# Mutating a minibinder against a Comamonas DUF861 protein

Target, a DUF861 domain-containing protein from Comamonas: MPAVTASAPFSTAPAAPTAPVKLVRIDPSDLSQARSGQPSRPLRGDTTYKTLDVFSGNGGKANAGVWEATAGAFRSHIQGYIEFCHIVEGSCRLVDPDGSVHHFQAGDSFVLPDGFSGHWEVDERVKKVFVTTDVDAPAAA

Starting minibinder, 83 residues: ERERERERERERGKRELLERLRRVIDILEEKAGEGDISDPGQAYVRLKNYAAGLAERFPELRDSPTIKELLERLRRIVELVEQ

This is the structural model for those sequences.
Amino acid sequence: MPAVTASAPFSTAPAAPTAPVKLVRIDPSDLSQARSGQPSRPLRGDTTYKTLDVFSGNGGKANAGVWEATAGAFRSHIQGYIEFCHIVEGSCRLVDPDGSVHHFQAGDSFVLPDGFSGHWEVDERVKKVFVTTDVDAPAAA
Amino acid sequence: ERERERERERERGKRELLERLRRVIDILEEKAGEGDISDPGQAYVRLKNYAAGLAERFPELRDSPTIKELLERLRRIVELVEQ
């Protein structure tokens, strides 16, 4: 059997892309190009955010960047995605819907799953690196 | 037959992804009425990126009136809650 007669069509090596795909650095040290934001209805204080949007991939379904918040308390509603958070500076608390309080500081990581509906508490400031990925079907409201 | 089945599957996939965008914007619109959007700017960027990805996957959507309307609704939601 001439198994090699189809070698060219059986080559599974894709054509090299026109430009190589490179890693993307997330550098939390410089937020000068970050966009500003704020919660629409804070629970306490006057929290402001800075968000550096660093990466968007998988057709807009995966996003990554750096986020920093000032003192205050504000709601967190995760709808249509999940979010991995890694705290790089400062500290915060995350409060679950049942009132459980979780403390995080630099070096800590956590995930906010689709449907999470709790809040953040920040005494001074907190900075995180985050990655979000969209879910196939958002949680029903 | 096989070609028709692939076309139906592609069209279904397109509709499902469009309906996902609509549903998320509907939810955000409801939460905006209650003053309950935690980061409106992030929501806008995320959903704009999603819509751009749809247009890459389904080029016929690049000038879609449906997507334009949905993004305009989203822009108005963000403007309302950031006042």

The site lay mostly on the target's strands and adjoining loops, mixing charged residues (R35, R41, K61, R75, D134) with aromatic ones (Y49, F74, Y81). The binder met it with three helices and the loop between the first two. All structures and binding outcomes here were predicted by a model, not measured.

## Trial 1: R46->L/N49->H

On binder helix 2, R46 lay against target Y81 and paired with target D134, while N49 hydrogen-bonded to target S56 and N63. Replacing both gave a predicted loss, with no reliable placement of the binder. The missing polar contacts may explain it, though neither mutation was isolated.

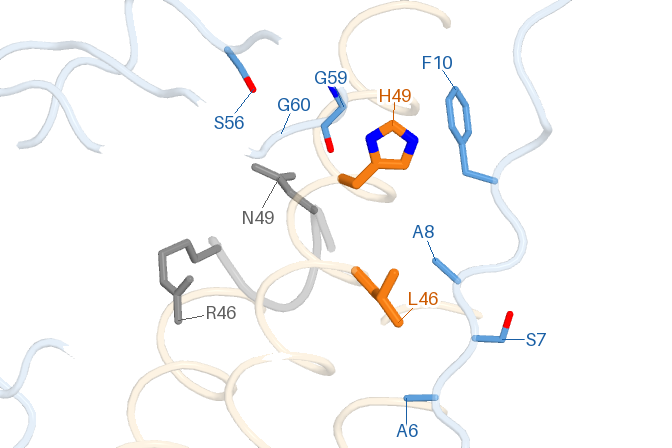
R46->L/N49->H, with old side chains gray, new ones orange and target residues, including S56, G59 and G60, blue. Each close-up shows one of several predicted models, with close polar atoms joined by dashes; the text counts only contacts that most of the models share.

## Trial 2: P40->A/R46->L

The same leucine was paired with alanine at binder P40, which grazed target Q38. A loss was again predicted, and the docking was uncertain. The shared removal of R46 was a plausible cause.

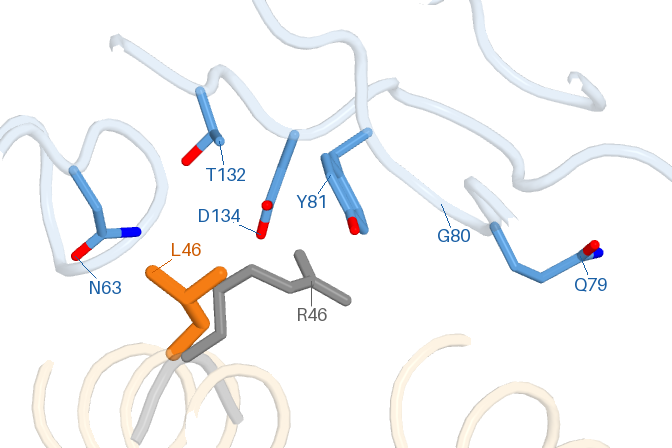
R46->L laid onto the earlier pose, near target N63, Y81 and D134.

## Trial 3: V81->Y

Binder V81, on helix 3, rested against target S40. Tyrosine brought a large predicted gain and was carried forward. It kept that packing and added a backbone-to-backbone hydrogen bond with target Q38. The binder shifted, its loop losing a bond to target S40 but reaching target F74, S76 and the H77 backbone. The larger ring probably favored a better seating overall.

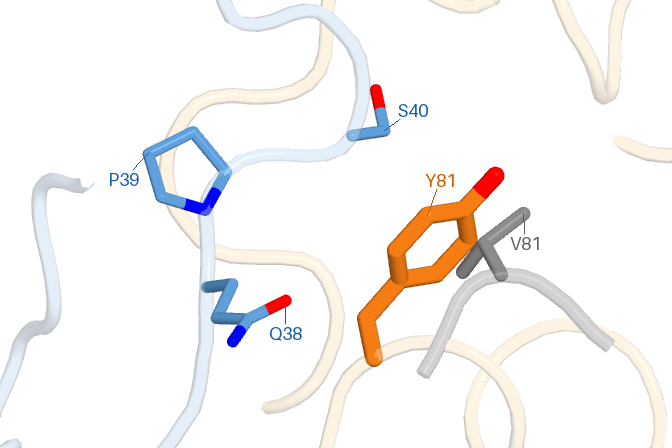
V81->Y beside target Q38, P39 and S40, with the old binder laid onto the new pose.

## Trial 4: R20->K/S38->A/Y50->R

Binder R20, on helix 1, bonded to the backbone of target G80 and V135. The binder's loop residue S38 lay against target F74 and S76, and its Y50 against target K61. A predicted gain made this the best design so far. K20 kept the bond to target V135, A38 kept the packing, and R50 reached the backbone of target G59 despite the nearby positive K61. That bond may have helped, but the credit could not be divided.

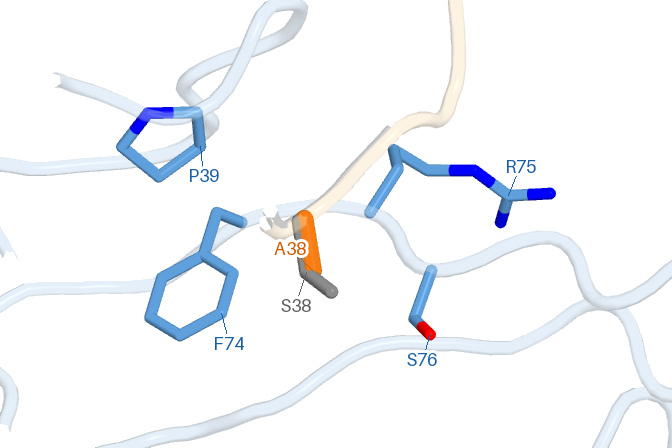
S38->A near target F74, R75 and S76.

## Trial 5: E34->F/E82->Q

Binder E34 made a backbone hydrogen bond to target R41. Near the binder's C-terminus, E82 formed a salt bridge with target R35 and a hydrogen bond with target Y49. The pair produced a predicted loss. F34 only brushed target R41, and Q82 target S36 and G37, suggesting that the lost polar bonds mattered.

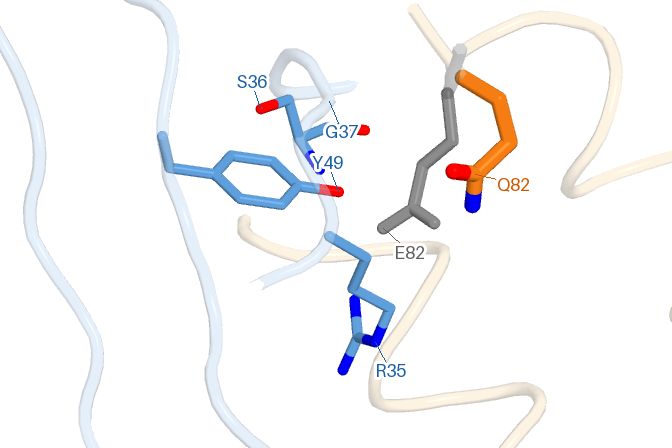
E82->Q with target R35, S36, G37 and Y49.

## Trial 6: D26->R/E34->K/V45->I

Binder D26 had no lasting contact, E34 bonded to target R41, and V45 sat against target D53. The predicted loss was large. I45 added packing against target R35, but K34 scarcely reached target R41. Turning two acids into bases may have suited this arginine-rich site poorly.

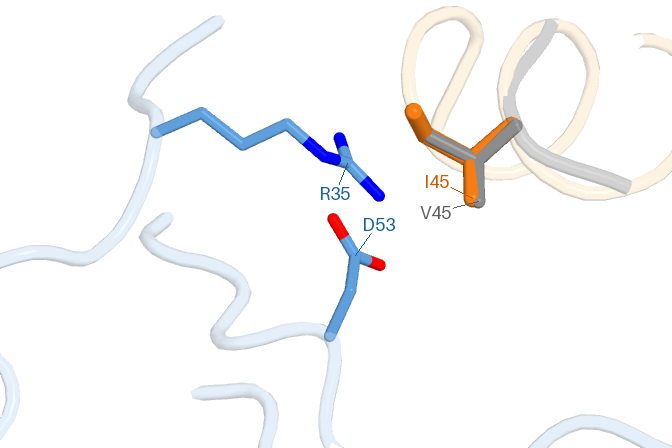
V45->I beside target R35 and D53.

## Trial 7: L80->Y/E82->W

Aromatics replaced binder L80, which skimmed target Q38, and E82, the partner of target R35 and Y49. A large predicted loss followed. Y80 found no steady partner, W82 packed only against target G37, and the binder's loop lost contacts with target F74, S76 and H77. Bulk apparently could not substitute for the carboxylate.

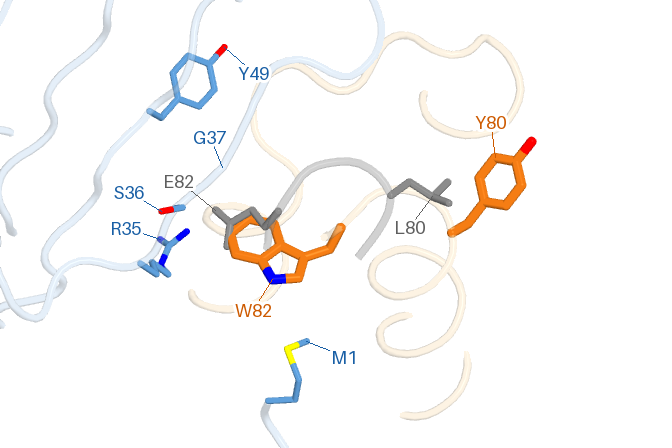
L80->Y/E82->W with target R35, G37 and Y49.

## Trial 8: L21->V/E72->R

Neither binder L21, on helix 1, nor E72, on helix 3, touched the target consistently. Mutating them yielded a predicted gain, and both changes were kept. The new residues also lacked steady contacts, but binder K20 gained a salt bridge with target D134, and binder E16 met target A137, close to the like-charged D136. Helix 1 may have settled differently; direct contacts did not explain the gain.

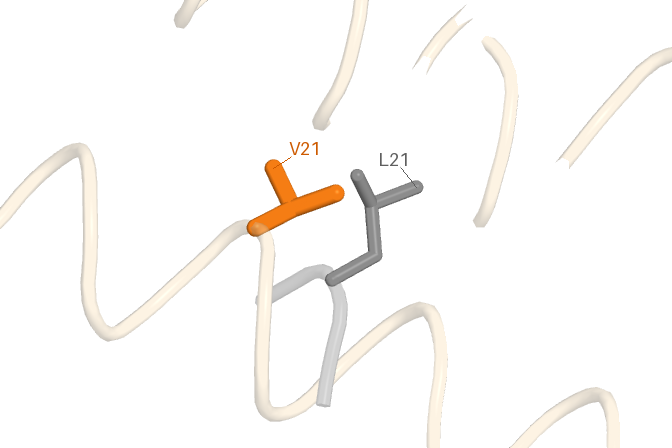
L21->V, with the old binder laid onto the new pose and no target residue close enough to draw.

## Trial 9: R23->E/R46->H/G53->S

Binder R23 leaned on target Q79, R46 lay against target N63 and Y81, and G53 just reached target G59. This combination suffered a large predicted loss and had no dependable pose. Suspicion again fell on losing R46, though the other mutations could have contributed.

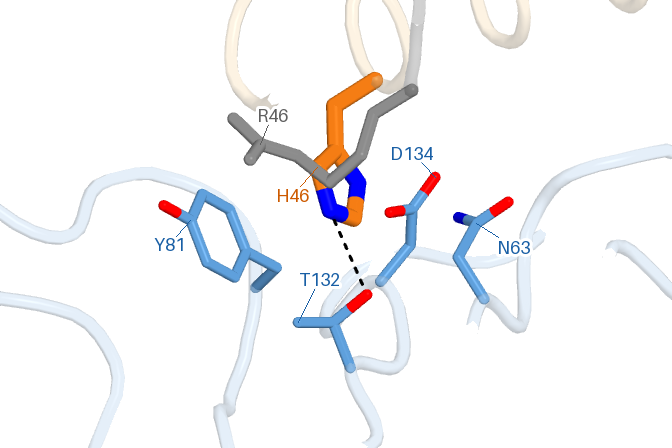
R46->H near target N63, Y81, T132 and D134.

## Trial 10: D39->Y

In the binder's loop, D39 formed a salt bridge with target R35 and hydrogen bonds with target Y49 and T51. Tyrosine alone caused a large predicted loss, leaving the binder's position unresolved. A bulky, neutral ring probably could not satisfy the partners of a compact carboxylate.

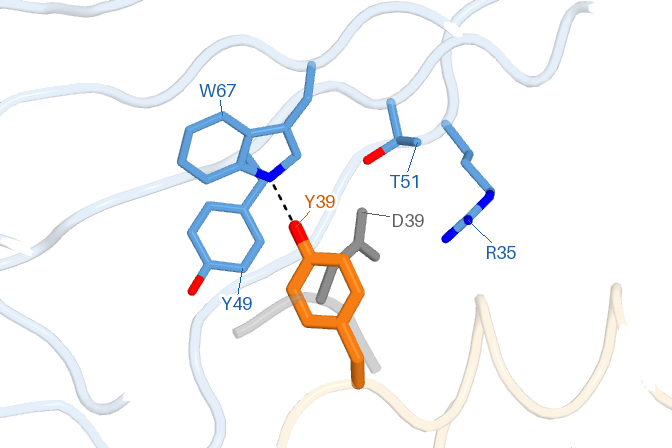
D39->Y among target R35, Y49, T51 and W67.

## Trial 11: D36->W/R46->V/G53->L

Binder D36 formed salt bridges with target R41 and R75, R46 contacted target N63 and Y81, and G53 grazed target G59. Making all three hydrophobic led to a large predicted loss. W36 kept the backbone bond with target H77 but lost the salt bridges, while V46 and L53 made only glancing contact. The indole's new packing against target S117 and G118 seemingly fell short of compensating.

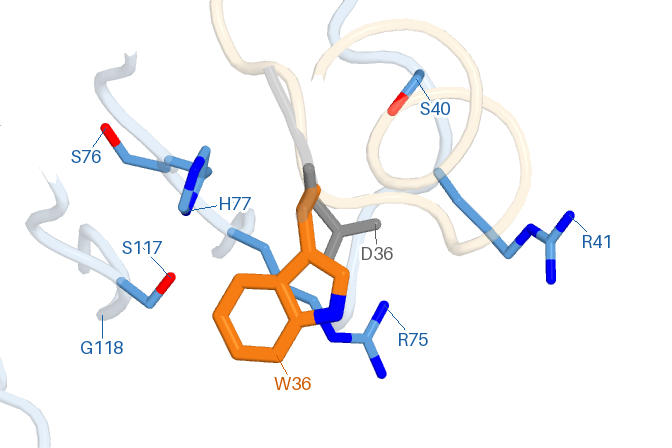
D36->W near target R41, R75, H77 and S117.

## Trial 12: A38->G/Q42->L

Binder A38 rested on target F74, while Q42, on helix 2, bonded to target R35 and lay against target F130. The model predicted a large loss. In a shifted pose, L42 packed among target Y81, F130 and T132, and G38 traded its packing for a backbone bond to target S40. Glycine may have loosened the loop, or leucine drawn the helix out of place.

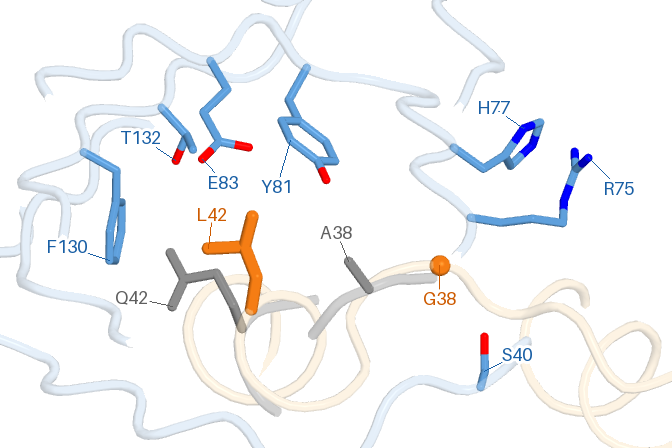
A38->G/Q42->L with target S40, Y81, F130 and T132.

## Trial 13: Q42->A/Q83->K

Binder Q42, the partner of target R35 and F130, was shortened, and lysine replaced the terminal Q83, which contacted target S36. Predicted binding was essentially unchanged. A42 barely reached target R35, and K83 preserved the backbone bond with target S36. Neither glutamine side chain appeared essential.

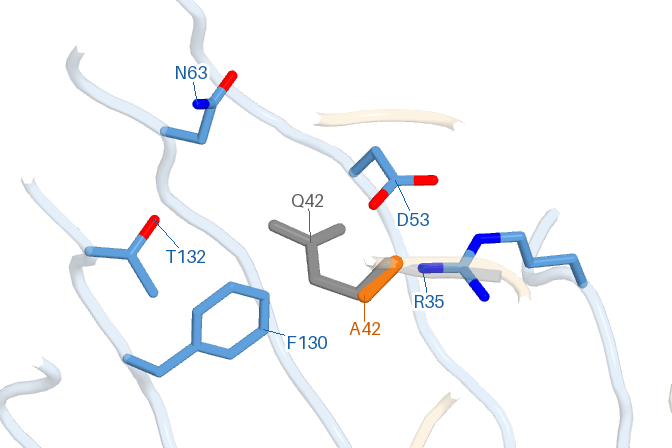
Q42->A near target R35, D53 and F130.

## Trial 14: R12->K/R23->K

On binder helix 1, R12 brushed target A139 and R23 lay against target Q79. The lysines left the prediction about level. K12 made only light contact with target P138, as did K23 with target Q79, so these positions seemed tolerant when their charge was preserved.

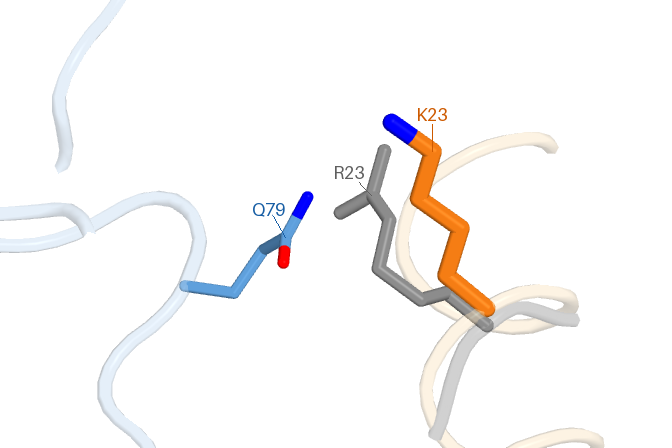
R23->K beside target Q79.

## Trial 15: K20->N/Q42->R/E82->N

Binder K20 engaged target G80, V135 and D134, while binder Q42 and E82 both bonded to target R35. The result was a large predicted loss. The binder moved, and its R42 paired with target E83, though close to target K128. N20 kept only faint contacts and N82 no steady ones, so losing their salt bridges probably outweighed the new pairings.

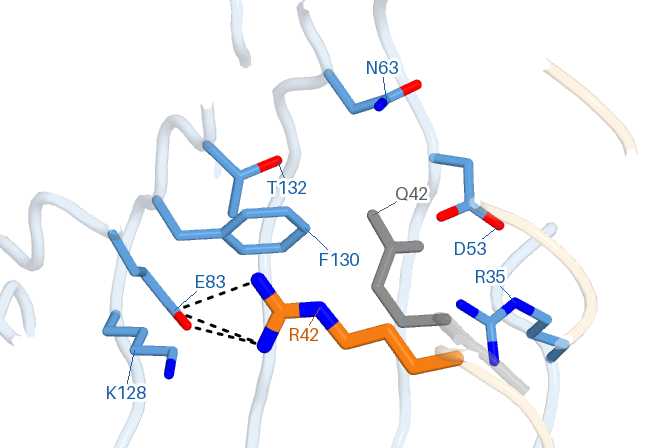
Q42->R among target E83, K128 and F130.

## Trial 16: E16->D/L80->M/E82->D

Binder E16 touched target A137, L80 skimmed target Q38, and E82 held target R35 and Y49. These conservative mutations incurred a large predicted loss. D16 and M80 had no stable contacts, and D82 only grazed target S36 and G37. Binder position 82 likely needed glutamate's reach as well as its charge.

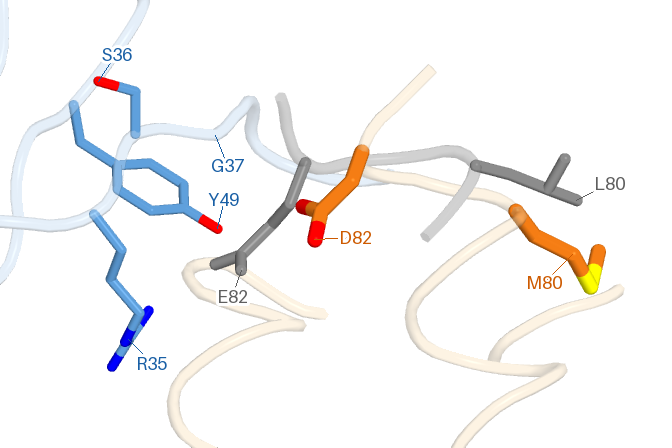
L80->M/E82->D with target R35, S36, G37 and Y49.

## Trial 17: G53->D/E82->A

Binder G53, beside target G59, acquired a carboxylate, while E82 gave up the one facing target R35 and Y49. Predicted binding showed a large loss, and no trustworthy pose emerged. This fitted a need for E82, although aspartate might also have crowded the target's loop.

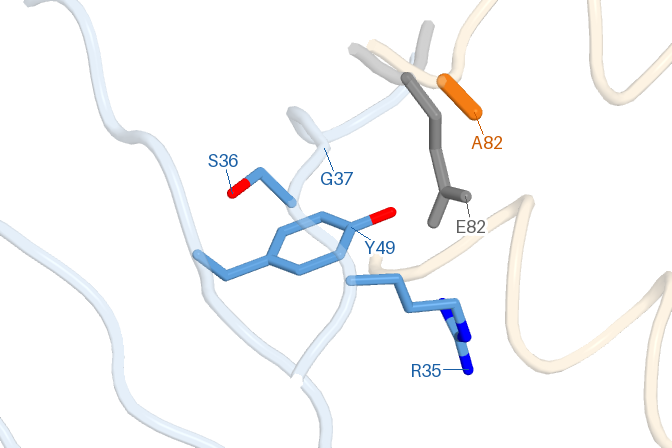
E82->A with target R35, S36, G37 and Y49.

## The final design and what the target wants

The best design came from trial 8 and carried R20->K/L21->V/S38->A/Y50->R/E72->R/V81->Y. It showed a large predicted gain over the start, with a confidently modelled interface.

Final sequence: ERERERERERERGKRELLEKVRRVIDILEEKAGEGDIADPGQAYVRLKNRAAGLAERFPELRDSPTIKELLRRLRRIVELYEQ

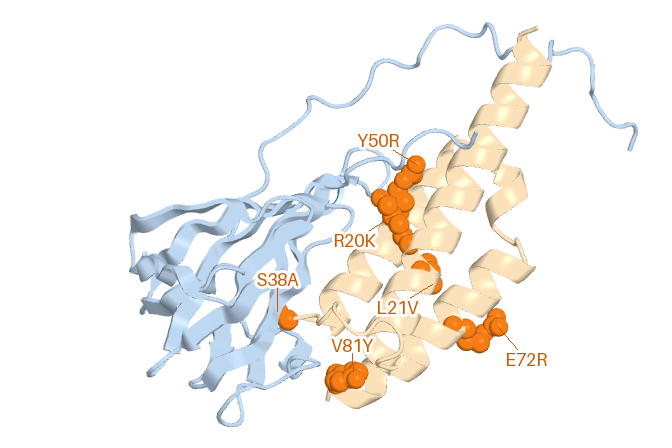
The final complex, with the target pale blue, the binder pale orange and side chains changed from the start as orange spheres.

The predictions favored binder acids facing the target's arginines: D39 and a full-length E82 at target R35 and Y49, and D36 at target R41 and R75. They also favored tyrosine at binder position 81, against target S40. Only D39 and Y81 were supported by single mutations.

More tentatively, they favored long basic side chains on the binder, with K20 near target D134, R46 against target Y81 and R50 reaching target G59. A small A38 suited target F74, and a polar N49 suited target S56 and N63. Binder positions 12, 23, 42 and 83 tolerated some substitutions. The changes to avoid, on these predictions, were replacing R46, shortening or neutralizing E82, and trading the interface acids for aromatic bulk.